Designing a nanobody against an ArsA HSP20-like domain

This site, on an ArsA HSP20-like domain-containing protein from Sulfolobaceae, poses a mixed chemical problem. Its strands and loops place leucines and a tryptophan among charged side chains, so a binder must cover greasy patches without stranding charges away from water.

Target sequence: MPAFRDLDELIKNLIKKEEEKLRRIEEEFEKEFKGFSSPLYSFRETDESYEYLIDMPKANLSTLKVESRPRKLYIACKTKDGKEYRLNITLPEDADPATMDVSKAKWLLKVTIKKRK

Starting nanobody: QWQLVESGGGLVQAGGSLRLSCTASGFTFSDVFNGWYRQTAGNEREWVALIDKKGGTYYADSVKGRFTISRDNAKNTVYLQMNSLKPEDTAVYYCTALESGDDDDDPEYWGQGTPVTVSS

Backbone model:
Amino acid sequence: MPAFRDLDELIKNLIKKEEEKLRRIEEEFEKEFKGFSSPLYSFRETDESYEYLIDMPKANLSTLKVESRPRKLYIACKTKDGKEYRLNITLPEDADPATMDVSKAKWLLKVTIKKRK
Amino acid sequence: QWQLVESGGGLVQAGGSLRLSCTASGFTFSDVFNGWYRQTAGNEREWVALIDKKGGTYYADSVKGRFTISRDNAKNTVYLQMNSLKPEDTAVYYCTALESGDDDDDPEYWGQGTPVTVSS
Repeated sequence: MPAFRDLDELIKNLIKKEEEKLRRIEEEFEKEFKGFSSPLYSFRETDESYEYLIDMPKANLSTLKVESRPRKLYIACKTKDGKEYRLNITLPEDADPATMDVSKAKWLLKVTIKKRK
Repeated sequence: QWQLVESGGGLVQAGGSLRLSCTASGFTFSDVFNGWYRQTAGNEREWVALIDKKGGTYYADSVKGRFTISRDNAKNTVYLQMNSLKPEDTAVYYCTALESGDDDDDPEYWGQGTPVTVSS
């Protein structure tokens, strides 16, 4: 059964590659976060969604970047006094990043992500 | 004139409770976040709790499970029930109202602050 052994080794190598890719992504974000402030945030869950309220005093929201990826939510924003906020949130497994909704109120950011059905 | 007035602060022993109130006059809340921030000497204001227009509540990790924010729209009043108080909760507490939207020119509404002291 050489094909099954070869396939099993191929699957193991693909898993290792994906795990290394994810680890490198995490290391890159951790390096960027060391020089920046992490804003306070709150999480709540409704029947249909996950909601994140992020408090960024002095934020210059024209510099806001919000990016959703599988299992990850990344937020970056400069402040009016020359500092930067950065936040990396691990999303629940059933969060659907394609449904991300972003709303603002002054320095507050609310991110809503619906659950997959 | 638009005003937010806090009340309910004071001196309390650790483990005790206080209830703060914040009443709006001169305007009514519509599409706003209402909330509480606190400040110690030499530090910037720190977020404590917020409530959105639909009644969703959000808390800083340092107060989650101990503090409860609520709102009575008929009275134009926001409350902060503070239980299991710790000396670290000692601060001046400010209430705020923040309108939803992208307009940085919208006014900020802050109260004058109500001091809370928690003795050990």

All structures and all verdicts on binding here are computed, not measured. Residues are numbered sequentially along each chain, not by an antibody scheme. Mutations are always in the binder, whose variable loops are CDR1, CDR2 and CDR3.

Step 1. Is a Val32Tyr variant at least as good as the starting design? Result: Yes, it is predicted to match it. Neither side chain at this CDR1 position makes lasting contact with the target. Elsewhere, binder Glu108 gains a salt bridge to target Lys106, while binder Phe33 leaves target Leu53. With no net gain, the starting design remains the best design so far.

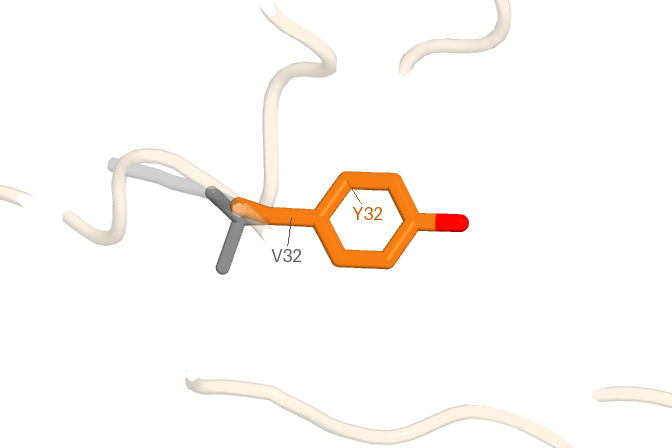
Val32Tyr, with no target residue near enough to draw; close-ups show the old side chain in gray, the new in orange and target residues in blue. Only one of the repeated predictions is pictured each time, with dashes for its possible hydrogen bonds; the text goes by what most predictions agree on, which may be fewer bonds.

Step 2. Does the Gly101Arg variant hold the target more tightly? Result: Seemingly not; its modelled grip loosens. In CDR3, Gly101 forms a backbone-to-backbone hydrogen bond with target Lys104, whereas arginine only grazes that residue. Glycine may permit a backbone shape that the bond needs, and a positive charge beside lysine is probably unwelcome.

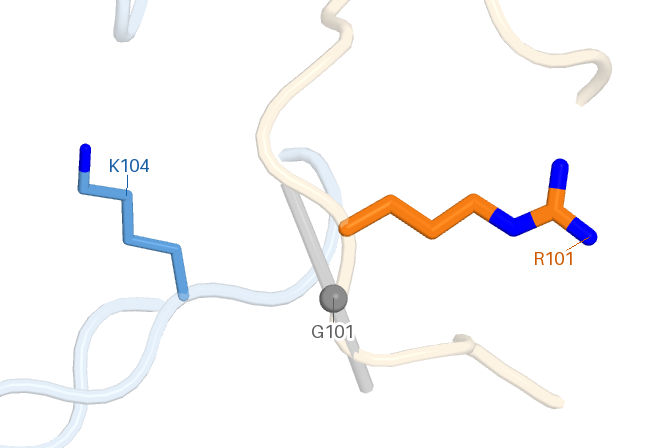
Gly101Arg beside target Lys104.

Step 3. True or false: Tyr59Ser with Asp105Tyr would boost affinity? Result: False; predicted affinity goes down. CDR2 position 59 loses its backbone hydrogen bond to target Ser42, while CDR3 position 105 only brushes target Lys106 before and after. The lost bond is a plausible cause, but the two mutations' effects cannot be separated.

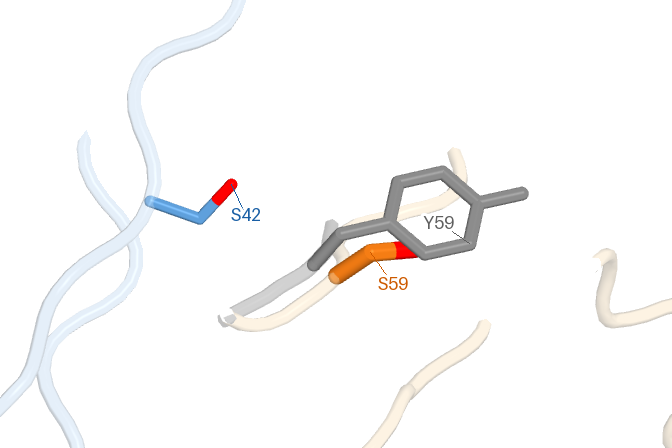
Tyr59Ser beside target Ser42.

Step 4. How does Tyr58Asp compare with the best design so far? Result: It is predicted to underperform badly. In CDR2, Tyr58 lies against target Ser42, Arg44 and Leu53 and hydrogen-bonds to target Glu51. The variant cannot be placed reliably on the target. Aspartate probably sacrifices the ring's broad contact while bringing a negative charge near that glutamate.

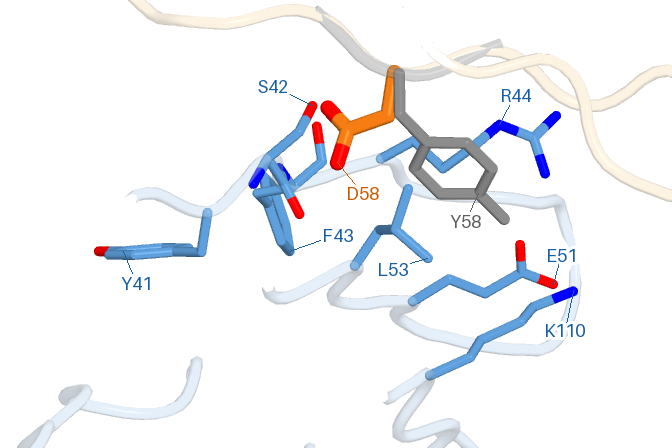
Tyr58Asp among target Ser42, Arg44, Glu51 and Leu53.

Step 5. If the best design so far acquires Leu98Phe, which way does binding move? Result: Sharply downward, the prediction says. In CDR3, Leu98 nestles against target Lys106, Trp107 and Leu108. With phenylalanine, no dependable binding arrangement emerges. Both side chains are hydrophobic, which suggests that size and shape matter here too.

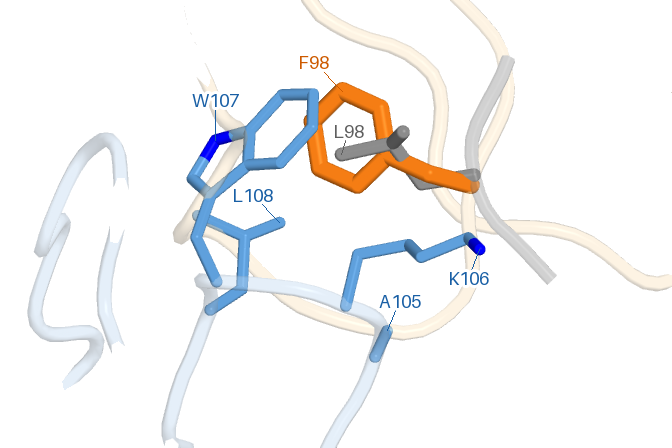
Leu98Phe with target Ala105, Lys106, Trp107 and Leu108.

Step 6. Tyr58Phe with Leu98Asp: keep or toss? Result: Toss; computed binding worsens greatly. One mutation removes the hydroxyl that bonds to target Glu51, and the other puts a charge where leucine meets target Trp107 and Leu108. Burying a charge is usually costly, but the modelled complex is uncertain, and this pair alone cannot assign blame.

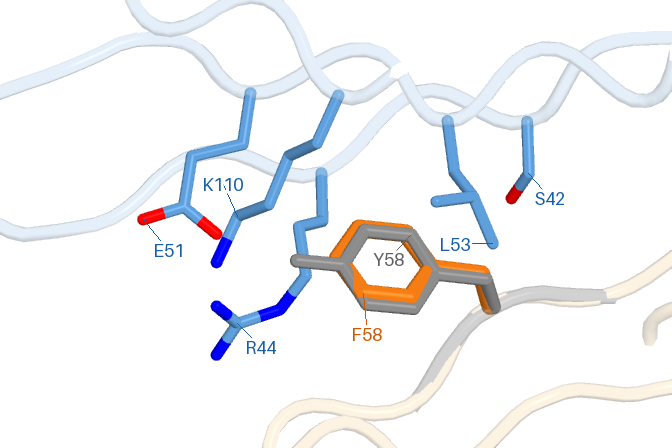
Tyr58Phe among target Ser42, Arg44, Glu51 and Leu53.

Step 7. Does Gly56Asn with Ser100Gly at least equal the best design so far? Result: No, it is predicted to fall far short. Gly56 in CDR2 only skims target Arg44, as Ser100 in CDR3 does target Lys104 and Ala105. The variant has no trustworthy placement, and such faint original contacts do not explain the loss. Moving glycines may disturb the loops' shapes.

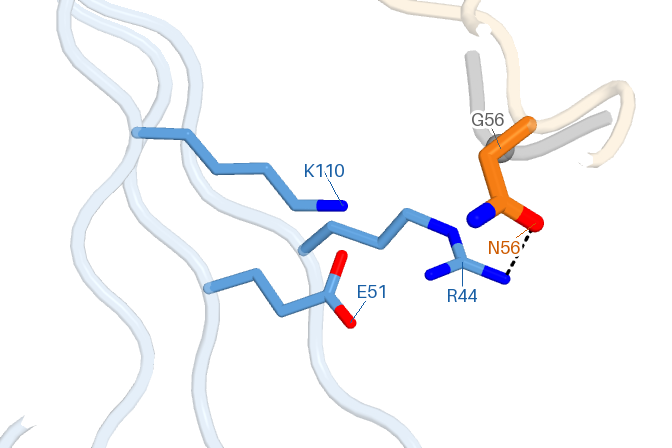
Gly56Asn near target Arg44, Glu51 and Lys110.

Step 8. Does Tyr58Met tighten the hold on the target? Result: Seemingly not; the predicted hold weakens. Methionine retains contact with target Ser42, Arg44 and Leu53 and adds target Phe43 and Tyr52, but loses the hydrogen bond to target Glu51. Among other shifts, binder Phe33 leaves target Leu53 and Leu108. A flexible chain seems an incomplete substitute for a flat ring.

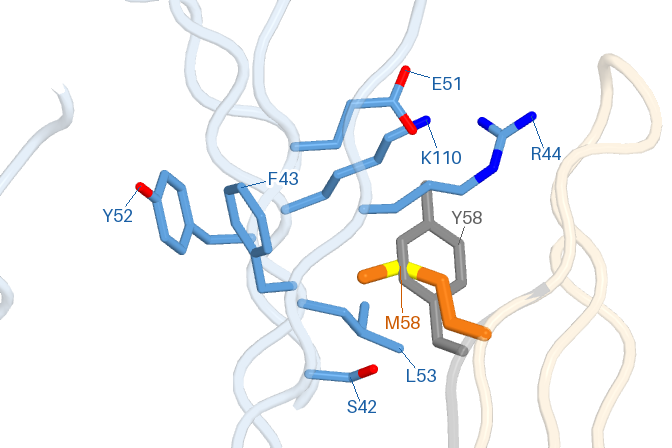
Tyr58Met among target Ser42, Phe43, Arg44, Tyr52 and Leu53.

Step 9. True or false: Leu98Asn would raise affinity? Result: False; computed affinity drops steeply. Leucine's fit against target Trp107 and Leu108 gives way to a complex too uncertain to interpret. Asparagine is about leucine's size, so its polar amide is the likely liability on this greasy patch.

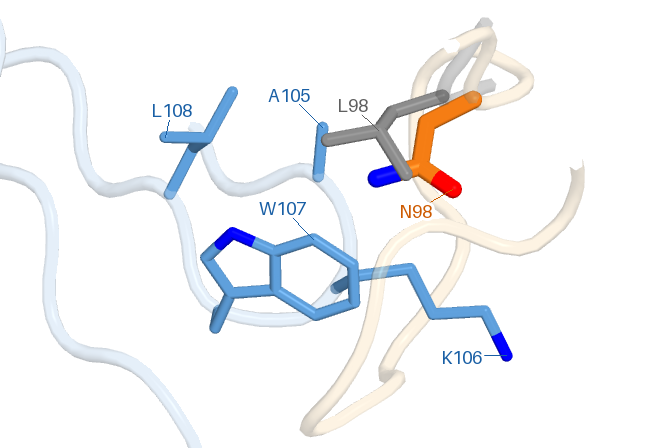
Leu98Asn with target Lys106, Trp107 and Leu108.

Step 10. How does Leu98Arg fare against the best design so far? Result: It is expected to do far worse. No credible set of contacts replaces those of leucine. Arginine is long and positive, probably a poor partner both for hydrophobic target Leu108 and for positive target Lys106.

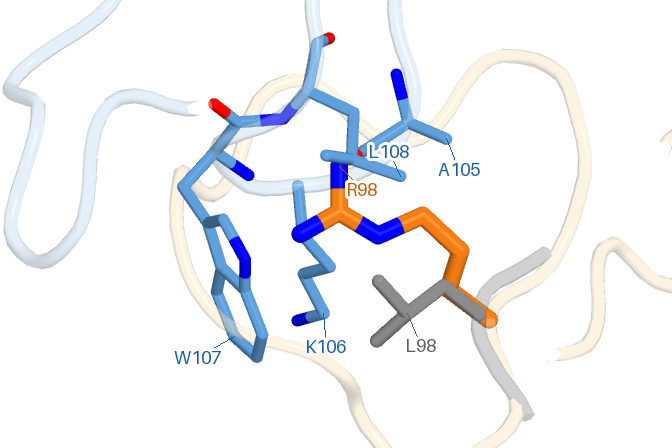
Leu98Arg with target Lys106, Trp107 and Leu108.

Step 11. Suppose the binder acquires Tyr58Leu: where does binding go? Result: Far downward, by prediction. The variant settles into no convincing position. Branched leucine presumably cannot span target Ser42, Arg44 and Leu53 as the ring does, or as the longer methionine can.

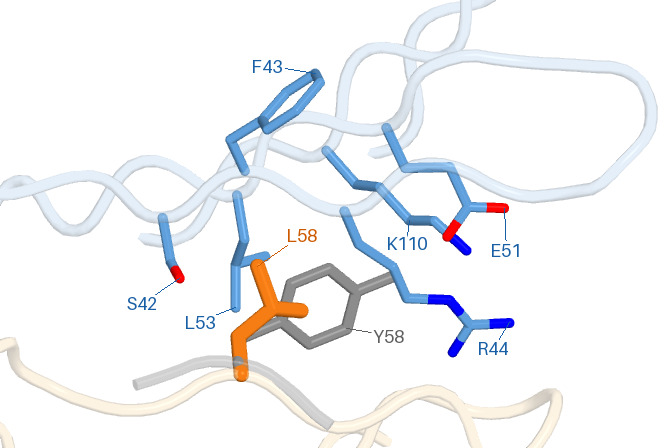
Tyr58Leu among target Ser42, Arg44, Glu51 and Leu53.

Step 12. Asp106Tyr: keep or toss? Result: Either; predicted binding is about the same. This CDR3 position keeps its backbone hydrogen bond to target Lys106, and tyrosine adds packing and a hydrogen bond to that lysine's backbone. The extra contacts bring no clear benefit, and the mutation is not carried forward.

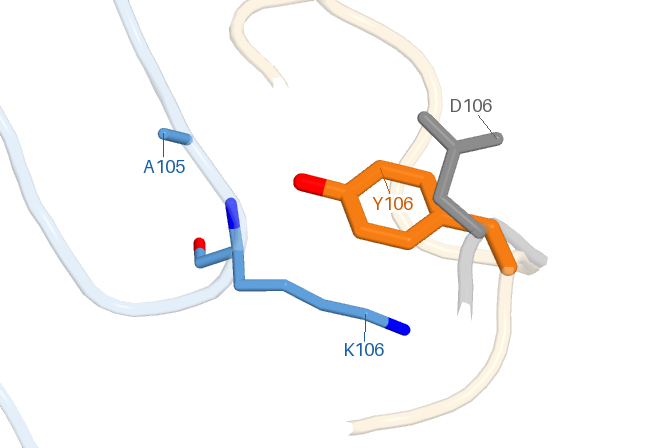
Asp106Tyr beside target Ala105 and Lys106.

Step 13. Does Ser100Glu with Asp106Leu clear the bar set by the best design so far? Result: Yes, and it is predicted to surpass it. Glu100 lightly touches target Ser103 as well as serine's former target neighbours, Lys104 and Ala105. Leu106 preserves the backbone bond to target Lys106, though binder Leu98 loses contact with that lysine. The contacts do not explain the gain, and neither mutation can be credited alone. Both are carried forward.

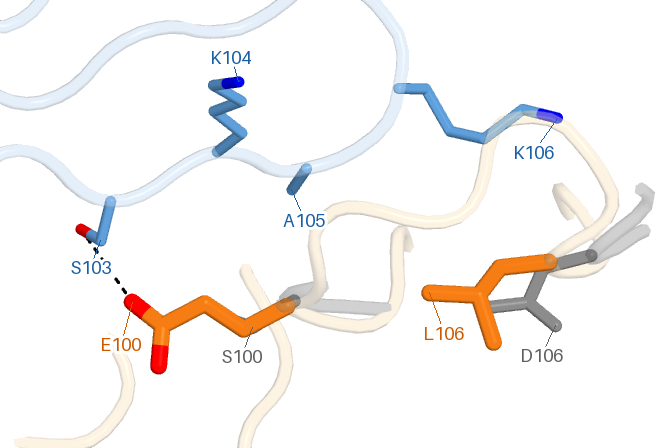
Ser100Glu and Asp106Leu along target Ser103, Lys104, Ala105 and Lys106.

Step 14. Does adding Tyr58Gly and Glu108His give a firmer grip? Result: Seemingly not; the modelled grip is far looser. Glycine removes the ring that covers target Leu53, while histidine replaces a CDR3 glutamate resting on target Lys106 and Trp107. The new contacts cannot be established. Earlier steps make the missing ring a suspect, but histidine may contribute.

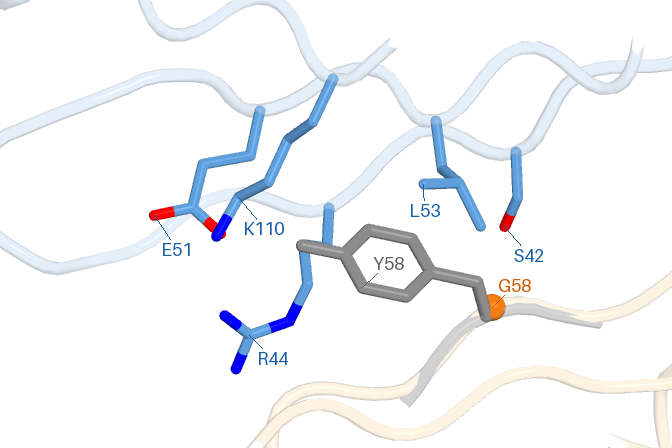
Tyr58Gly among target Ser42, Arg44, Glu51 and Leu53.

Step 15. True or false: Tyr58Phe alone would boost affinity? Result: True, predicted affinity goes up. The ring still covers target Ser42, Arg44 and Leu53, and now rests against target Glu51 instead of hydrogen-bonding to it. Binder Tyr37 loses its packing with target Trp107. The ring at 58 appears to matter more than the hydroxyl, which points to Leu98Asp as the likely trouble in step 6. Phe58 is carried forward.

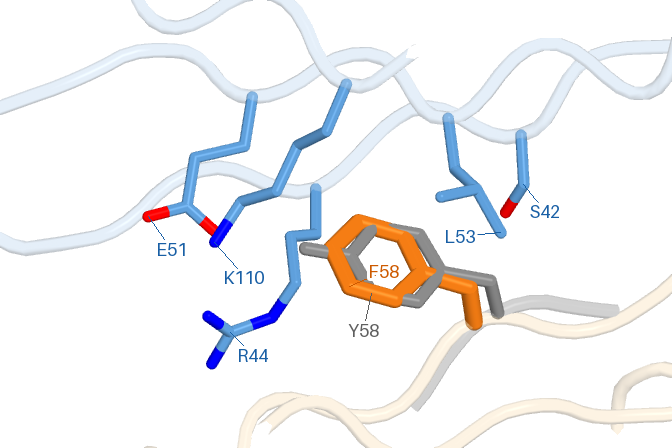
Tyr58Phe with target Ser42, Arg44, Glu51, Leu53 and Lys110.

Step 16. How does Phe33Lys with Phe58Leu compare with the best design so far? Result: It is predicted to trail by a wide margin. Two rings go at once, including that of Phe33 in CDR1, which touches target Leu53, Ala105, Leu108 and Lys110. No reliable complex results. Lysine probably suits those neighbours poorly, but leucine at 58 could account for the loss by itself, as step 11 suggests.

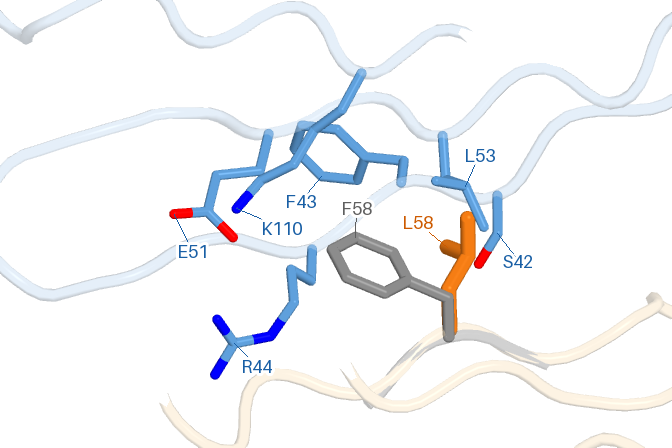
Phe58Leu among target Ser42, Arg44, Glu51 and Leu53.

Step 17. If the best design so far now acquires Leu98Asn, which way does binding move? Result: Steeply downward, in the prediction. Leucine here contacts target Trp107 and Leu108, and asparagine again leaves the binder's placement unresolved. The changes elsewhere apparently do not relieve the need for a nonpolar fit.

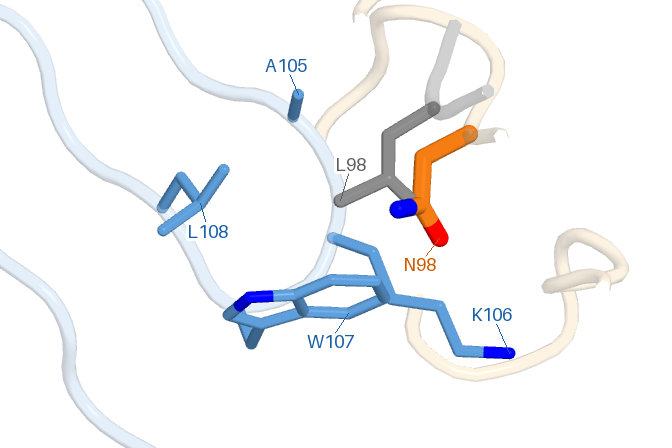
Leu98Asn beside target Ala105, Lys106, Trp107 and Leu108.

Step 18. Tyr59Gln: keep or toss? Result: Either; computed binding stays level. Glutamine preserves the backbone hydrogen bond to target Ser42, and binder Glu100 gains packing and a hydrogen bond with target Ser103. Together with step 3, this suggests that position 59 can vary if its backbone bond survives. Tyr59 stays.

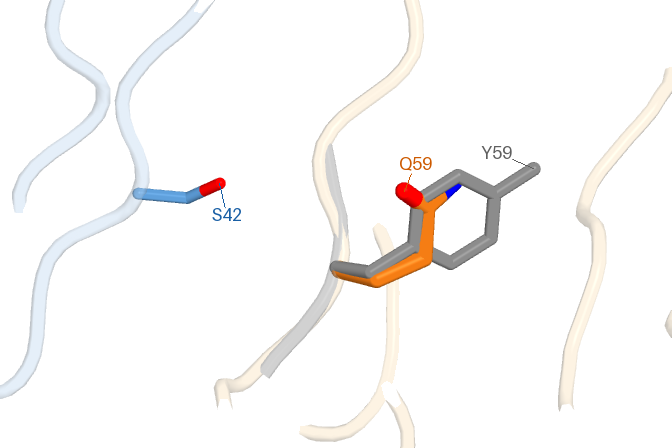
Tyr59Gln beside target Ser42.

Step 19. Is Phe33Trp at least as good as the best design so far? Result: Yes, and predicted binding surpasses it. Tryptophan keeps target Ala105, Leu108 and Lys110, gives up target Leu53 and reaches target Ser103 and Lys104. Binder Tyr37, Phe58 and Leu98 gain contact with target Trp107, Lys110 and Lys106 respectively, while binder Trp47 and Leu50 lose some packing. The larger ring plausibly covers this strand better, and it is kept.

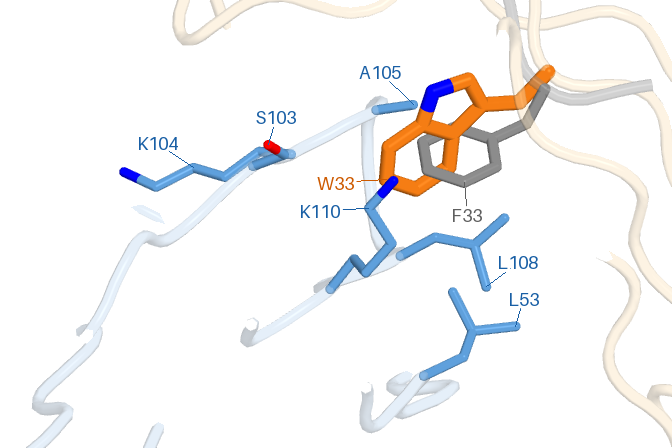
Phe33Trp among target Leu53, Ser103, Lys104, Ala105, Leu108 and Lys110.

The best design overall carries Phe33Trp, Tyr58Phe, Ser100Glu and Asp106Leu. It is predicted to bind far better than the start, with a confidently modelled interface.

Final nanobody: QWQLVESGGGLVQAGGSLRLSCTASGFTFSDVWNGWYRQTAGNEREWVALIDKKGGTFYADSVKGRFTISRDNAKNTVYLQMNSLKPEDTAVYYCTALEEGDDDDLPEYWGQGTPVTVSS

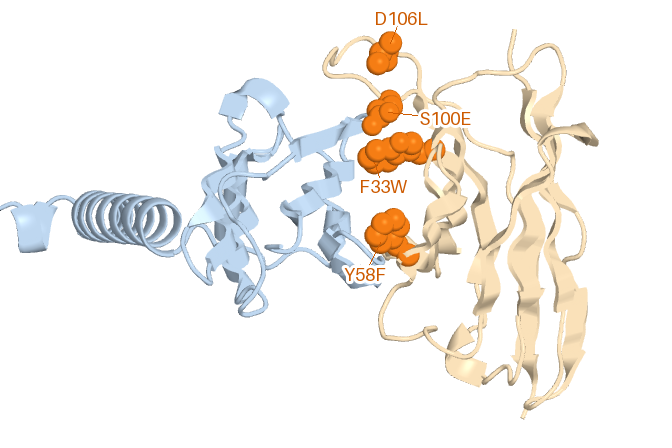
The final complex, with the target pale blue, the binder pale orange and side chains that differ from the start as orange spheres.

For this target, the predictions favor three nonpolar anchors on the binder. Position 33 does best with tryptophan, over target Ala105 and Leu108. Position 58 calls for an aromatic ring, preferably phenylalanine, across target Ser42, Arg44 and Leu53. Position 98 calls for leucine against target Trp107 and Leu108.

Around these anchors, the modelled interface uses backbone hydrogen bonds from binder positions 59, 101, 104 and 106. It also uses the binder's framework aromatics Tyr37, Trp47 and Trp110 and salt bridges from its Glu44 and Asp52, none of which is varied here. Binder positions 32, 59 and 106 appear to allow some substitution.

The predictions argue against removing the ring at 58, putting a polar, charged or bulkier residue at 98, or trading Gly101 for arginine. They favor side chains that match the local shape, since neither hydrophobicity nor added contacts alone ensures a gain.